The target was an archease domain-containing protein from Methanoregulaceae.

Target sequence: MGFTELSHTADVKIQVSAPTLNALFSDAFEALMQVMYGKDRRGGTRREFTLHADNNESLLVDFLSEVLFISEVDGLVFSRADITICREELHAVLDGEPFDPSRHAGGTEVKGISYSGLSISHDTNGYMLDILLDV

Starting minibinder sequence: DPFRLSAYDLYRLRRLSRLLSYYEKQYRERVSRSTGKRRIRSVEKYQQKIRYIREKLRSVLRRFLRRRAAEQQ

This is the structural model for those sequences.
């Protein structure tokens, strides 16, 4: 008799393309929530925070990490993020609901947001993001 | 019933424990690399998050034990 080692967990790579930095952050937020909880997410409960970072890559990682932290600690699943970014300062208002196993249990557990392979590029066509979710 | 209130609390405890382990690893890595006043403040922020996760774990554990006792009646 033998055994078979099942596929090891592979990190989730997300690529985002957006015309503005705010849209890039909003789309990254949406991608994180869809990976974790799927598309059926509703509002009703608000959370709010402000972050500072030295550059846009650090600001993005800190933003997504804070969303993940609040989501896990408070048992909330967010459907909307209203984001304002100015000079590497970010203000966010998140809207969501309590985790509902019947709608949100099918997603992927995310441990953290990786700096590995992280890049934000900007040209005349807009912004591009590559980022890894550690699962 | 896989979604009994106490079963949901077990799920929450598992998730919070993994989050704590992640933040403890991040904290240890930042402490080993810390220089300057900015990095000291970053380390303190990780400490605050770790304390918050631990407090939440204790709260959920108490709720789990209460709910499990009620469900056994």
């Amino acid at each position: 008799m033998g055994f078979t080692e099942l596929s090891h967990t592979a990190d989730v790579k997300i690529q985002v393309s957006a015309p503005t930095l705010n849209a890039l952050f909003s789309d990254a937020f949406e991608a994180l929530m869809q990976v974790m909880y799927g598309k059926d997410r509703r509002g009703g409960t608000r959370r709010e925070f402000t972050l500072h970072a030295d550059n846009n890559e650090s600001l993005l990682v800190d933003f997504l990490s804070e969303v993940l932290f609040i989501s896990e600690v408070d048992g909330l699943v967010f459907s909307r993020a209203d984001i304002t970014i100015c000079r590497e300062e970010l203000h966010a208002v998140l809207d969501g609901e309590p985790f509902d196993p019947s709608r949100h249990a099918g997603g992927t557990e995310v441990k953290g947001i990786s700096y590995s392979g992280l890049s934000i590029s900007h040209d005349t066509n807009g912004y591009m993001l590559d980022i890894l979710l550690d699962v | 019933d896989p979604f009994r209130l106490s079963a949901y609390d077990l799920y929450r405890l598992r998730r919070l424990s993994r989050l704590l382990s992640y933040y403890e690893k991040q904290y240890r890595e930042r402490v080993s690399r810390s220089t300057g006043k900015r990095r000291i403040r970053s380390v303190e922020k990780y400490q605050q998050k770790i304390r918050y996760i631990r407090e939440k774990l204790r709260s959920v554990l108490r709720r789990f034990l209460r709910r499990r006792a009620a469900e056994q009646q």

All structures and outcomes described here are computed predictions, and none has been measured experimentally.

## Variant 1: position 46

Replacing binder tyrosine 46 with phenylalanine left predicted affinity about the same. Neither ring made steady contact with the target from this position in helix 2, so removing the hydroxyl cost no interaction.

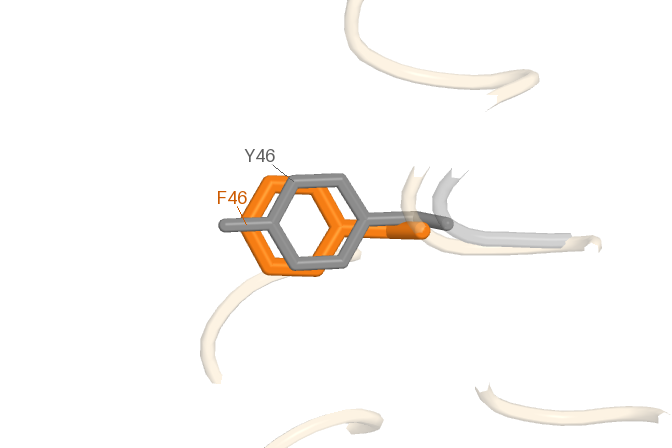
Tyrosine 46 to phenylalanine, with no target residue close enough to draw; in all close-ups the old side chain is gray, the new one orange and target residues blue. Dashes in these pictures mark polar contacts in a single prediction; the text goes by what most predictions agree on, which may be fewer bonds.

## Variant 2: position 12

Changing arginine 12 to leucine made predicted affinity much lower. From binder helix 1, the arginine had hydrogen-bonded to the backbone of target Glu72 and Val73. Leucine, whose side chain cannot donate hydrogen bonds, made no steady contact, which probably accounted for the loss.

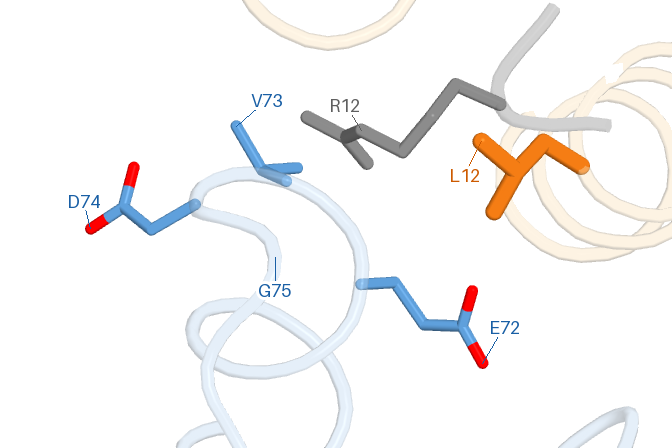
Arginine 12 to leucine, with target Glu72, Val73, Asp74 and Gly75.

## Variant 3: position 52

With tyrosine 52 changed to phenylalanine, the variant scored level with the starting design. The helix 2 ring still lay against target Phe69 and Val73 but lost its hydrogen bond to Asp74, suggesting that this bond contributed little.

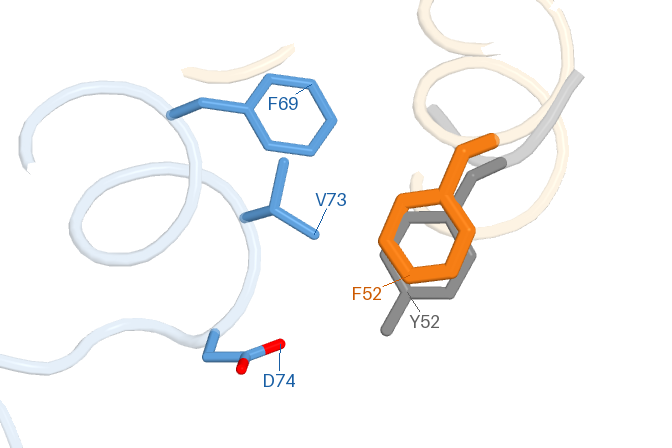
Tyrosine 52 to phenylalanine, with target Phe69, Val73 and Asp74.

## Variant 4: position 14

The replacement of arginine 14 with leucine had little effect on predicted affinity. A salt bridge from helix 1 to target Glu109 disappeared, and leucine formed no lasting contact. Binder Arg15 and Arg18 also paired with that glutamate, perhaps making Arg14 redundant.

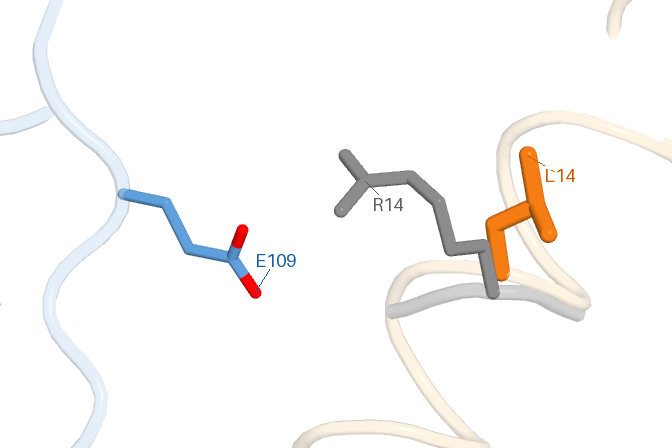
Arginine 14 to leucine, with target Glu109.

## Variant 5: position 12

Changing arginine 12 to phenylalanine gave lower predicted affinity. The ring rested against target Val73 and Gly75 but could not reproduce the arginine's backbone hydrogen bonds. That packing may explain why the penalty was smaller than with leucine.

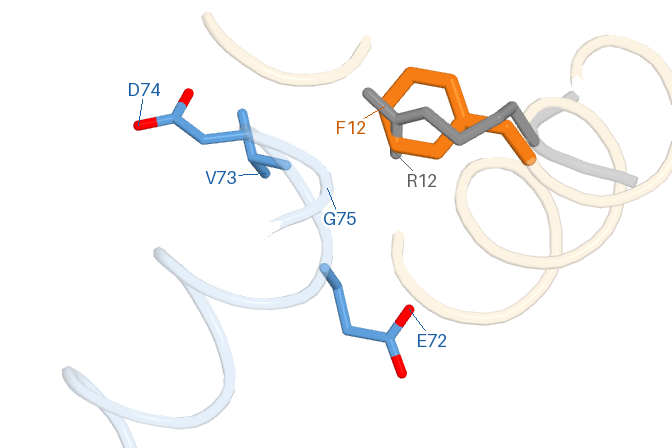
Arginine 12 to phenylalanine, with target Glu72, Val73, Asp74 and Gly75.

## Variant 6: positions 12 and 23

Two helix 1 replacements, arginine 12 to serine and tyrosine 23 to histidine, together scored far below the starting design. The short serine lost the bonds to the target backbone, while histidine only grazed target Phe69, against which the tyrosine had packed. Either loss could have contributed.

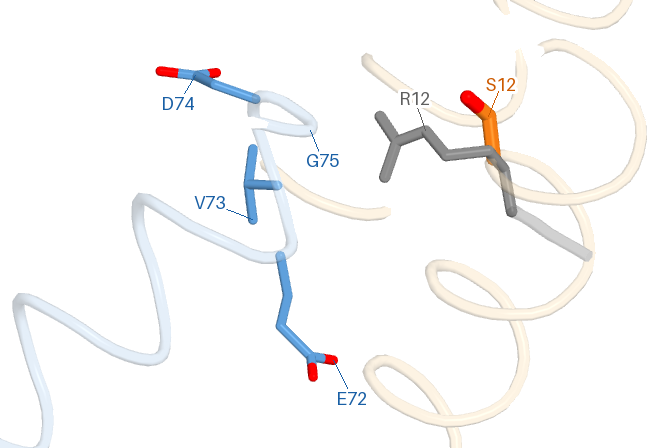
Arginine 12 to serine, with target Glu72, Val73, Asp74 and Gly75.

## Variant 7: position 19

Predicted affinity was essentially unchanged when leucine 19 became phenylalanine. Leucine had packed from helix 1 against target Phe69, and the larger ring also reached Leu68, Glu72 and Val73. The site accommodated either hydrophobic side chain, but broader contact brought no evident advantage.

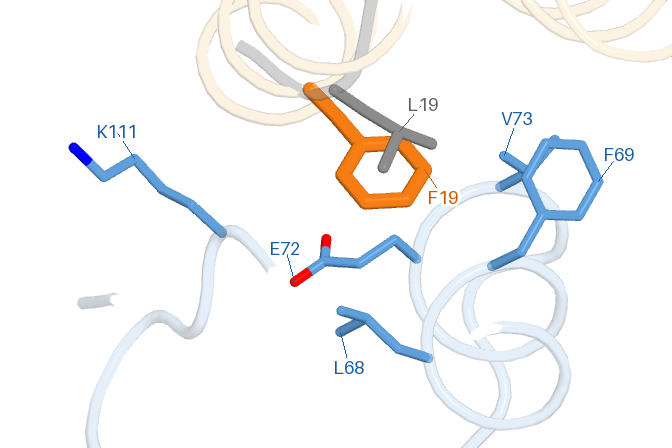
Leucine 19 to phenylalanine, with target Leu68, Phe69, Glu72, Val73 and Lys111.

## Variant 8: positions 22 and 49

Combining tyrosine 22 to phenylalanine with lysine 49 to tyrosine gave much lower predicted affinity. Binder Tyr22, in helix 1, had lain against target Lys111 and Gly112. Binder Lys49, in helix 2, had formed a salt bridge with target Glu66 and packed against Phe69. The new complex could not be modelled reliably, and the two effects could not be separated.

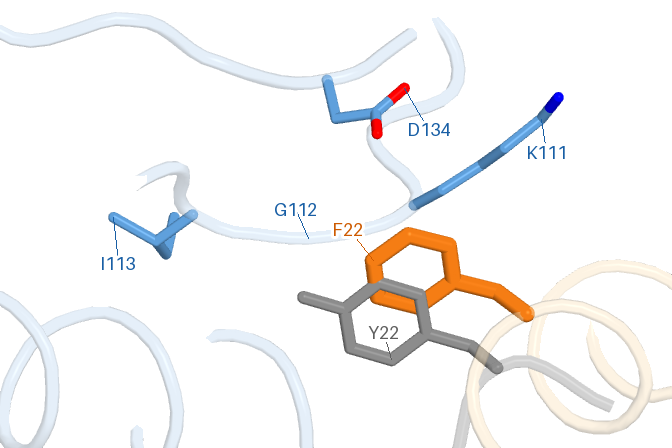
Tyrosine 22 to phenylalanine, with target Lys111, Gly112, Ile113 and Asp134.

## Variant 9: positions 15 and 16

The variant carrying arginine 15 to phenylalanine and leucine 16 to phenylalanine scored far below the starting design. In helix 1, the arginine had formed salt bridges with target Glu72 and Glu109, and the leucine had contacted Val73. Lost charge or added bulk could have been responsible, but the binder's placement was too uncertain to tell.

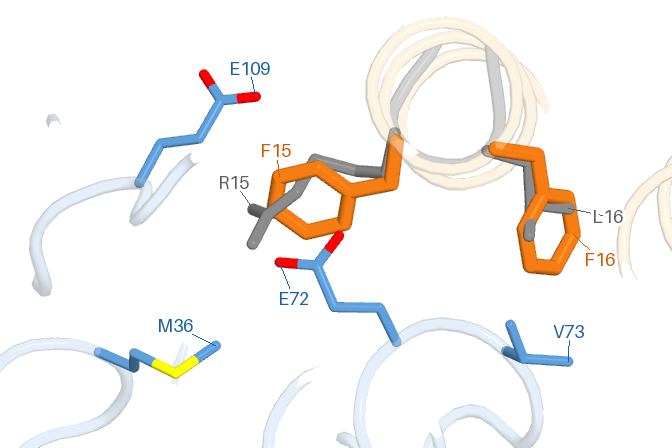
Arginine 15 and leucine 16 to phenylalanine, with target Met36, Glu72, Val73 and Glu109.

## Variant 10: positions 12 and 15

Predicted affinity fell sharply with arginine 12 changed to methionine and arginine 15 to histidine. No dependable binding arrangement emerged. Both arginines had engaged target Glu72, one through its backbone and one through its side chain, and their joint removal plausibly left this region without suitable polar partners.

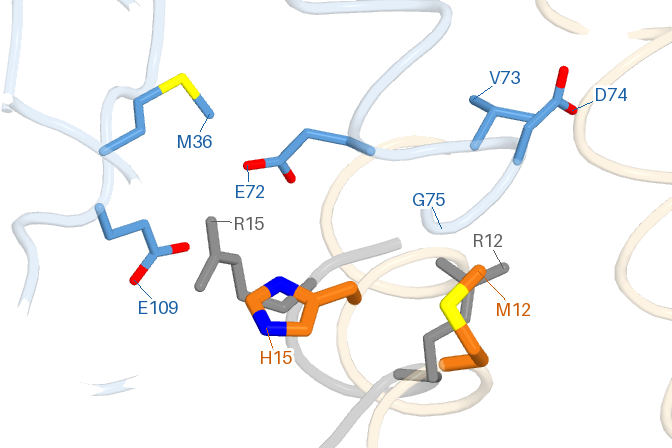
Arginine 12 to methionine and arginine 15 to histidine, with target Glu72, Val73, Asp74 and Glu109 among the residues drawn.

## Variant 11: position 49

Changing lysine 49 to glutamate resulted in much lower predicted affinity. Packing against target Phe69 persisted, but the salt bridge with Glu66 gave way to neighbouring negative charges. Their repulsion was the likely cause.

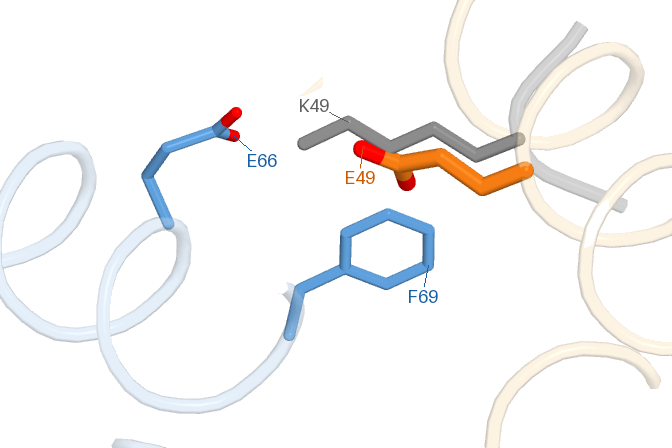
Lysine 49 to glutamate, with target Glu66 and Phe69.

## Variant 12: positions 15 and 56

Together, arginine 15 to lysine and lysine 56 to phenylalanine scored far below the starting design, which remained the best design so far. The replacements kept a positive charge at the position facing target Glu72 and Glu109, and put a ring where helix 2 had met target Val73. Without a reliable model of the complex, the decline could not be assigned to either.

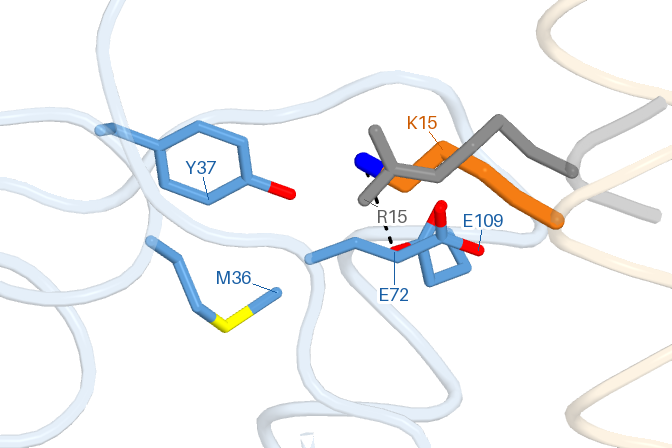
Arginine 15 to lysine, with target Met36, Tyr37, Glu72 and Glu109.

## Variant 13: position 49

Changing lysine 49 to asparagine gave higher predicted affinity. The neutral amide exchanged the salt bridge with target Glu66 for a hydrogen bond and still packed against Phe69.

The binder also shifted. Its Leu19 gained contact with target Leu68 and Glu72, and its Tyr22 formed a hydrogen bond to Ser65, although its Arg15 lost the salt bridge with Glu109. The shorter side chain may have allowed a better fit while still complementing Glu66. Asn49 was carried forward.

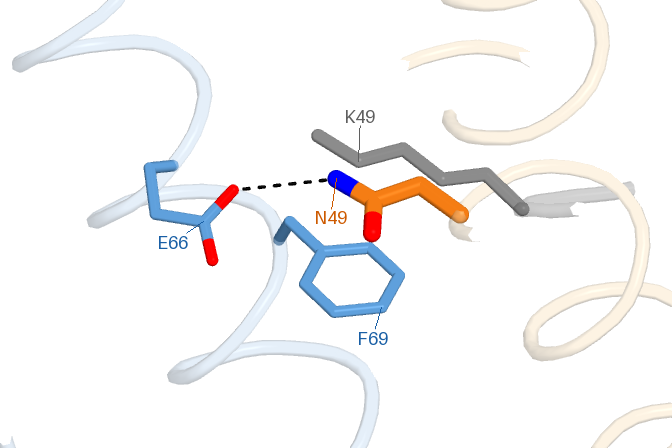
Lysine 49 to asparagine, with target Glu66 and Phe69.

## Variant 14: position 15

The single replacement of arginine 15 with lysine scored below the best design so far. Lysine kept the salt bridge with target Glu72 but not the packing against Glu72 and Glu109. Binder Leu16 and Leu19 also lost contact with target Val73 and Glu72, respectively. Arginine's broad, flat guanidinium group apparently offered something that charge alone did not.

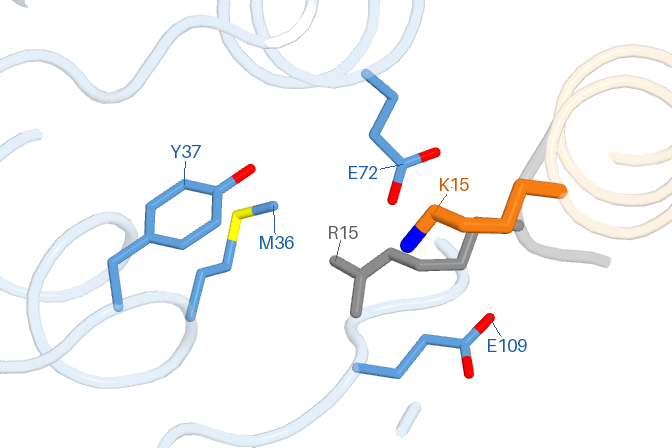
Arginine 15 to lysine, with target Met36, Tyr37, Glu72 and Glu109.

## Variant 15: position 42

Predicted affinity was lower after serine 42 was changed to arginine. The serine, in helix 2, had only brushed target Asp62, and the arginine found no steady partner. Binder Arg15 regained its salt bridge with target Glu109, but binder Leu19 lost its packing on Leu68 and Phe69, and binder Tyr22 its bond to Ser65. These distant losses may have mattered, though local contacts did not explain them.

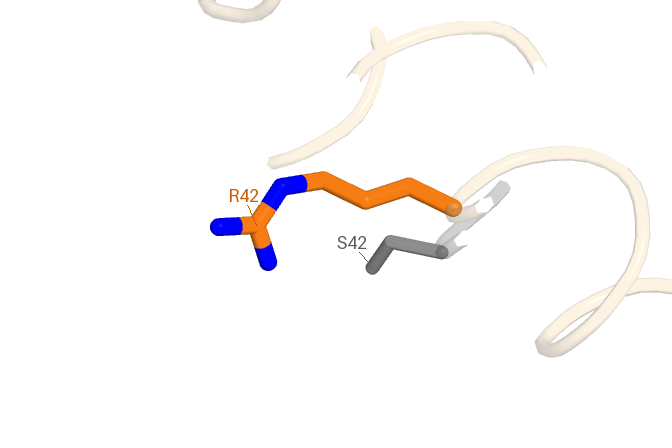
Serine 42 to arginine, with the old binder laid onto the new pose and no target residue close enough to draw.

## Variant 16: position 22

With tyrosine 22 changed to glutamine, the variant scored far below the best design so far. The tyrosine had packed against target Ser65, Lys111, Gly112 and Ile113, and hydrogen-bonded to Ser65 and the Ile113 backbone. Glutamine made only a hydrogen bond to the Lys111 backbone, and the binder shifted. A flexible amide seemed unable to replace a ring that both covered this surface and bonded to it.

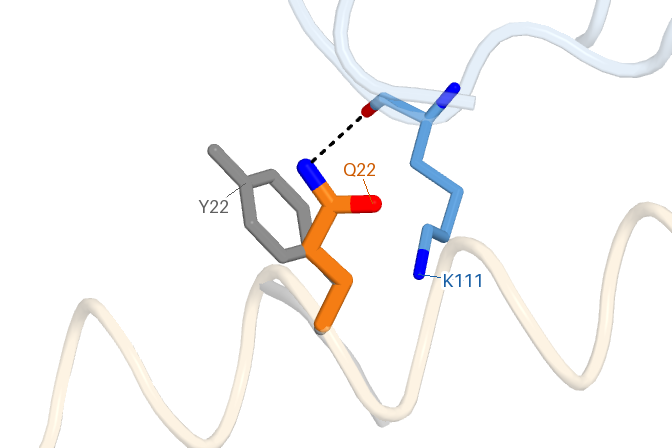
Tyrosine 22 to glutamine, with target Lys111 and the old binder laid onto the new pose.

## Variant 17: position 15

Replacing arginine 15 with asparagine led to much lower predicted affinity. The complex was too uncertain for new contacts to be assigned. Asparagine lacks both the charge that paired with target Glu72 and arginine's reach, which may explain why it fared worse than lysine.

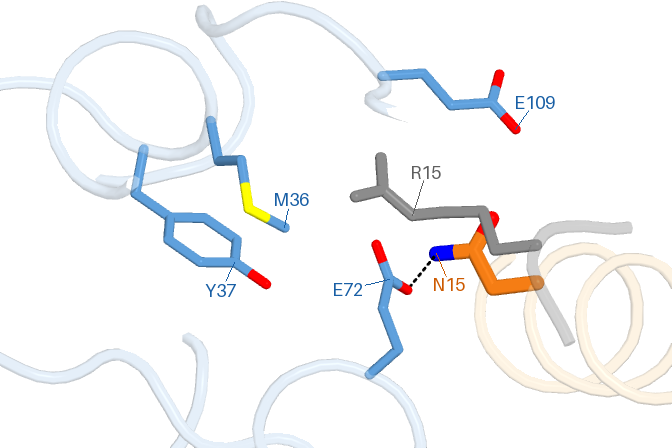
Arginine 15 to asparagine, with target Met36, Tyr37, Glu72 and Glu109.

## Variant 18: position 18

The change of arginine 18 to histidine scored above the best design so far. The arginine, in helix 1, had formed a salt bridge with target Glu109 but also sat near the positive charge of Lys111. Histidine hydrogen-bonded to Glu109 and packed against both residues. Being mostly neutral, it probably relieved the repulsion while still satisfying the glutamate. His18 was retained alongside Asn49.

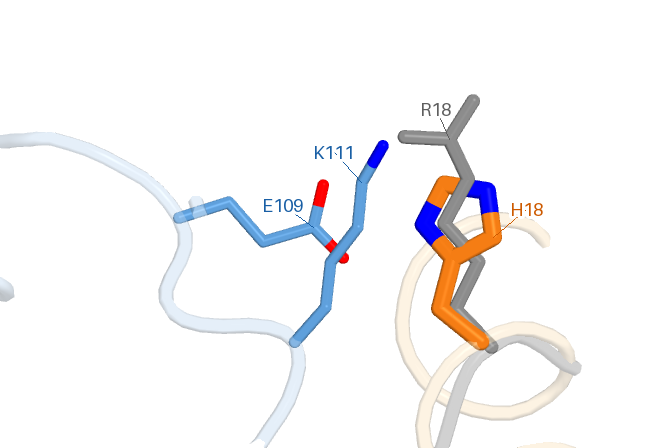
Arginine 18 to histidine, with target Glu109 and Lys111.

## Variant 19: positions 42 and 52

Pairing serine 42 to arginine with tyrosine 52 to valine gave higher predicted affinity than the best design so far. Where serine had hardly reached target Asp62, arginine now formed a salt bridge with it and packed against Ala53. The smaller valine preserved the tyrosine's contact with target Phe69.

Elsewhere, binder Gln26 met target Tyr115, the backbone of binder Lys37 bonded to Asp54, and binder Arg38 packed against His52. Binder Arg30 lost its salt bridge with Asp62 and its hydrogen bond to Tyr115. Arg42 had been unfavorable alone, before His18 was present, and Val52 was never tried alone, so neither could be credited separately. Both were kept.

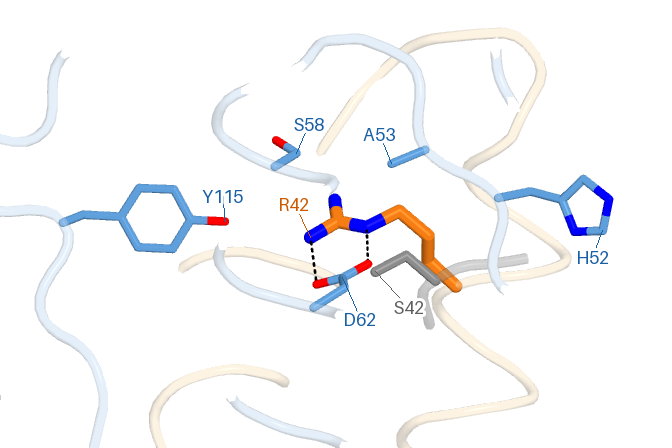
Serine 42 to arginine, with target His52, Ala53, Ser58, Asp62 and Tyr115.

## Final design and target preferences

The best design overall combined arginine 18 to histidine, serine 42 to arginine, lysine 49 to asparagine and tyrosine 52 to valine. Its predicted affinity was much higher than that of the starting design, and its interface was modelled with confidence.

Final sequence: DPFRLSAYDLYRLRRLSHLLSYYEKQYRERVSRSTGKRRIRRVEKYQQNIRVIREKLRSVLRRFLRRRAAEQQ

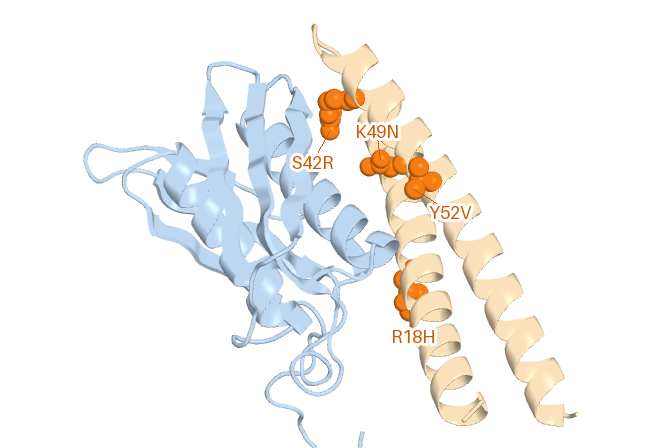
The final complex, with the target in pale blue, the binder in pale orange and side chains that differ from the start as orange spheres.

The predictions favored arginine at binder position 12, to bond with the backbone of target Glu72 and Val73, and at position 15, to pair with Glu72 and pack against Glu109. They also favored tyrosine at position 22, which lay along target Lys111 to Ile113 and bonded to Ser65. Every variant that altered one of these positions scored below its parent, even with lysine at 15.

Target Phe69 and Val73 formed a hydrophobic patch covered by binder Leu16, Leu19, Tyr23, Val52, Ile53 and Lys56. Nonpolar surface suited this patch, but extra bulk at position 19 and the hydroxyl at 52 offered no predicted benefit. Binder Tyr8 and Tyr11 packed against target Phe99, though their importance was not tested.

At two charged sites, the predictions preferred compact polar side chains to salt bridges: histidine at binder position 18, beside target Glu109 and Lys111, and asparagine at 49, facing Glu66. Arginine at 42, paired with target Asp62, was favorable only in the presence of His18 and Val52. Overall, the predictions argued against removing the anchoring arginines, giving up the ring at 22, or placing a negative charge at 49 or a positive one at 18.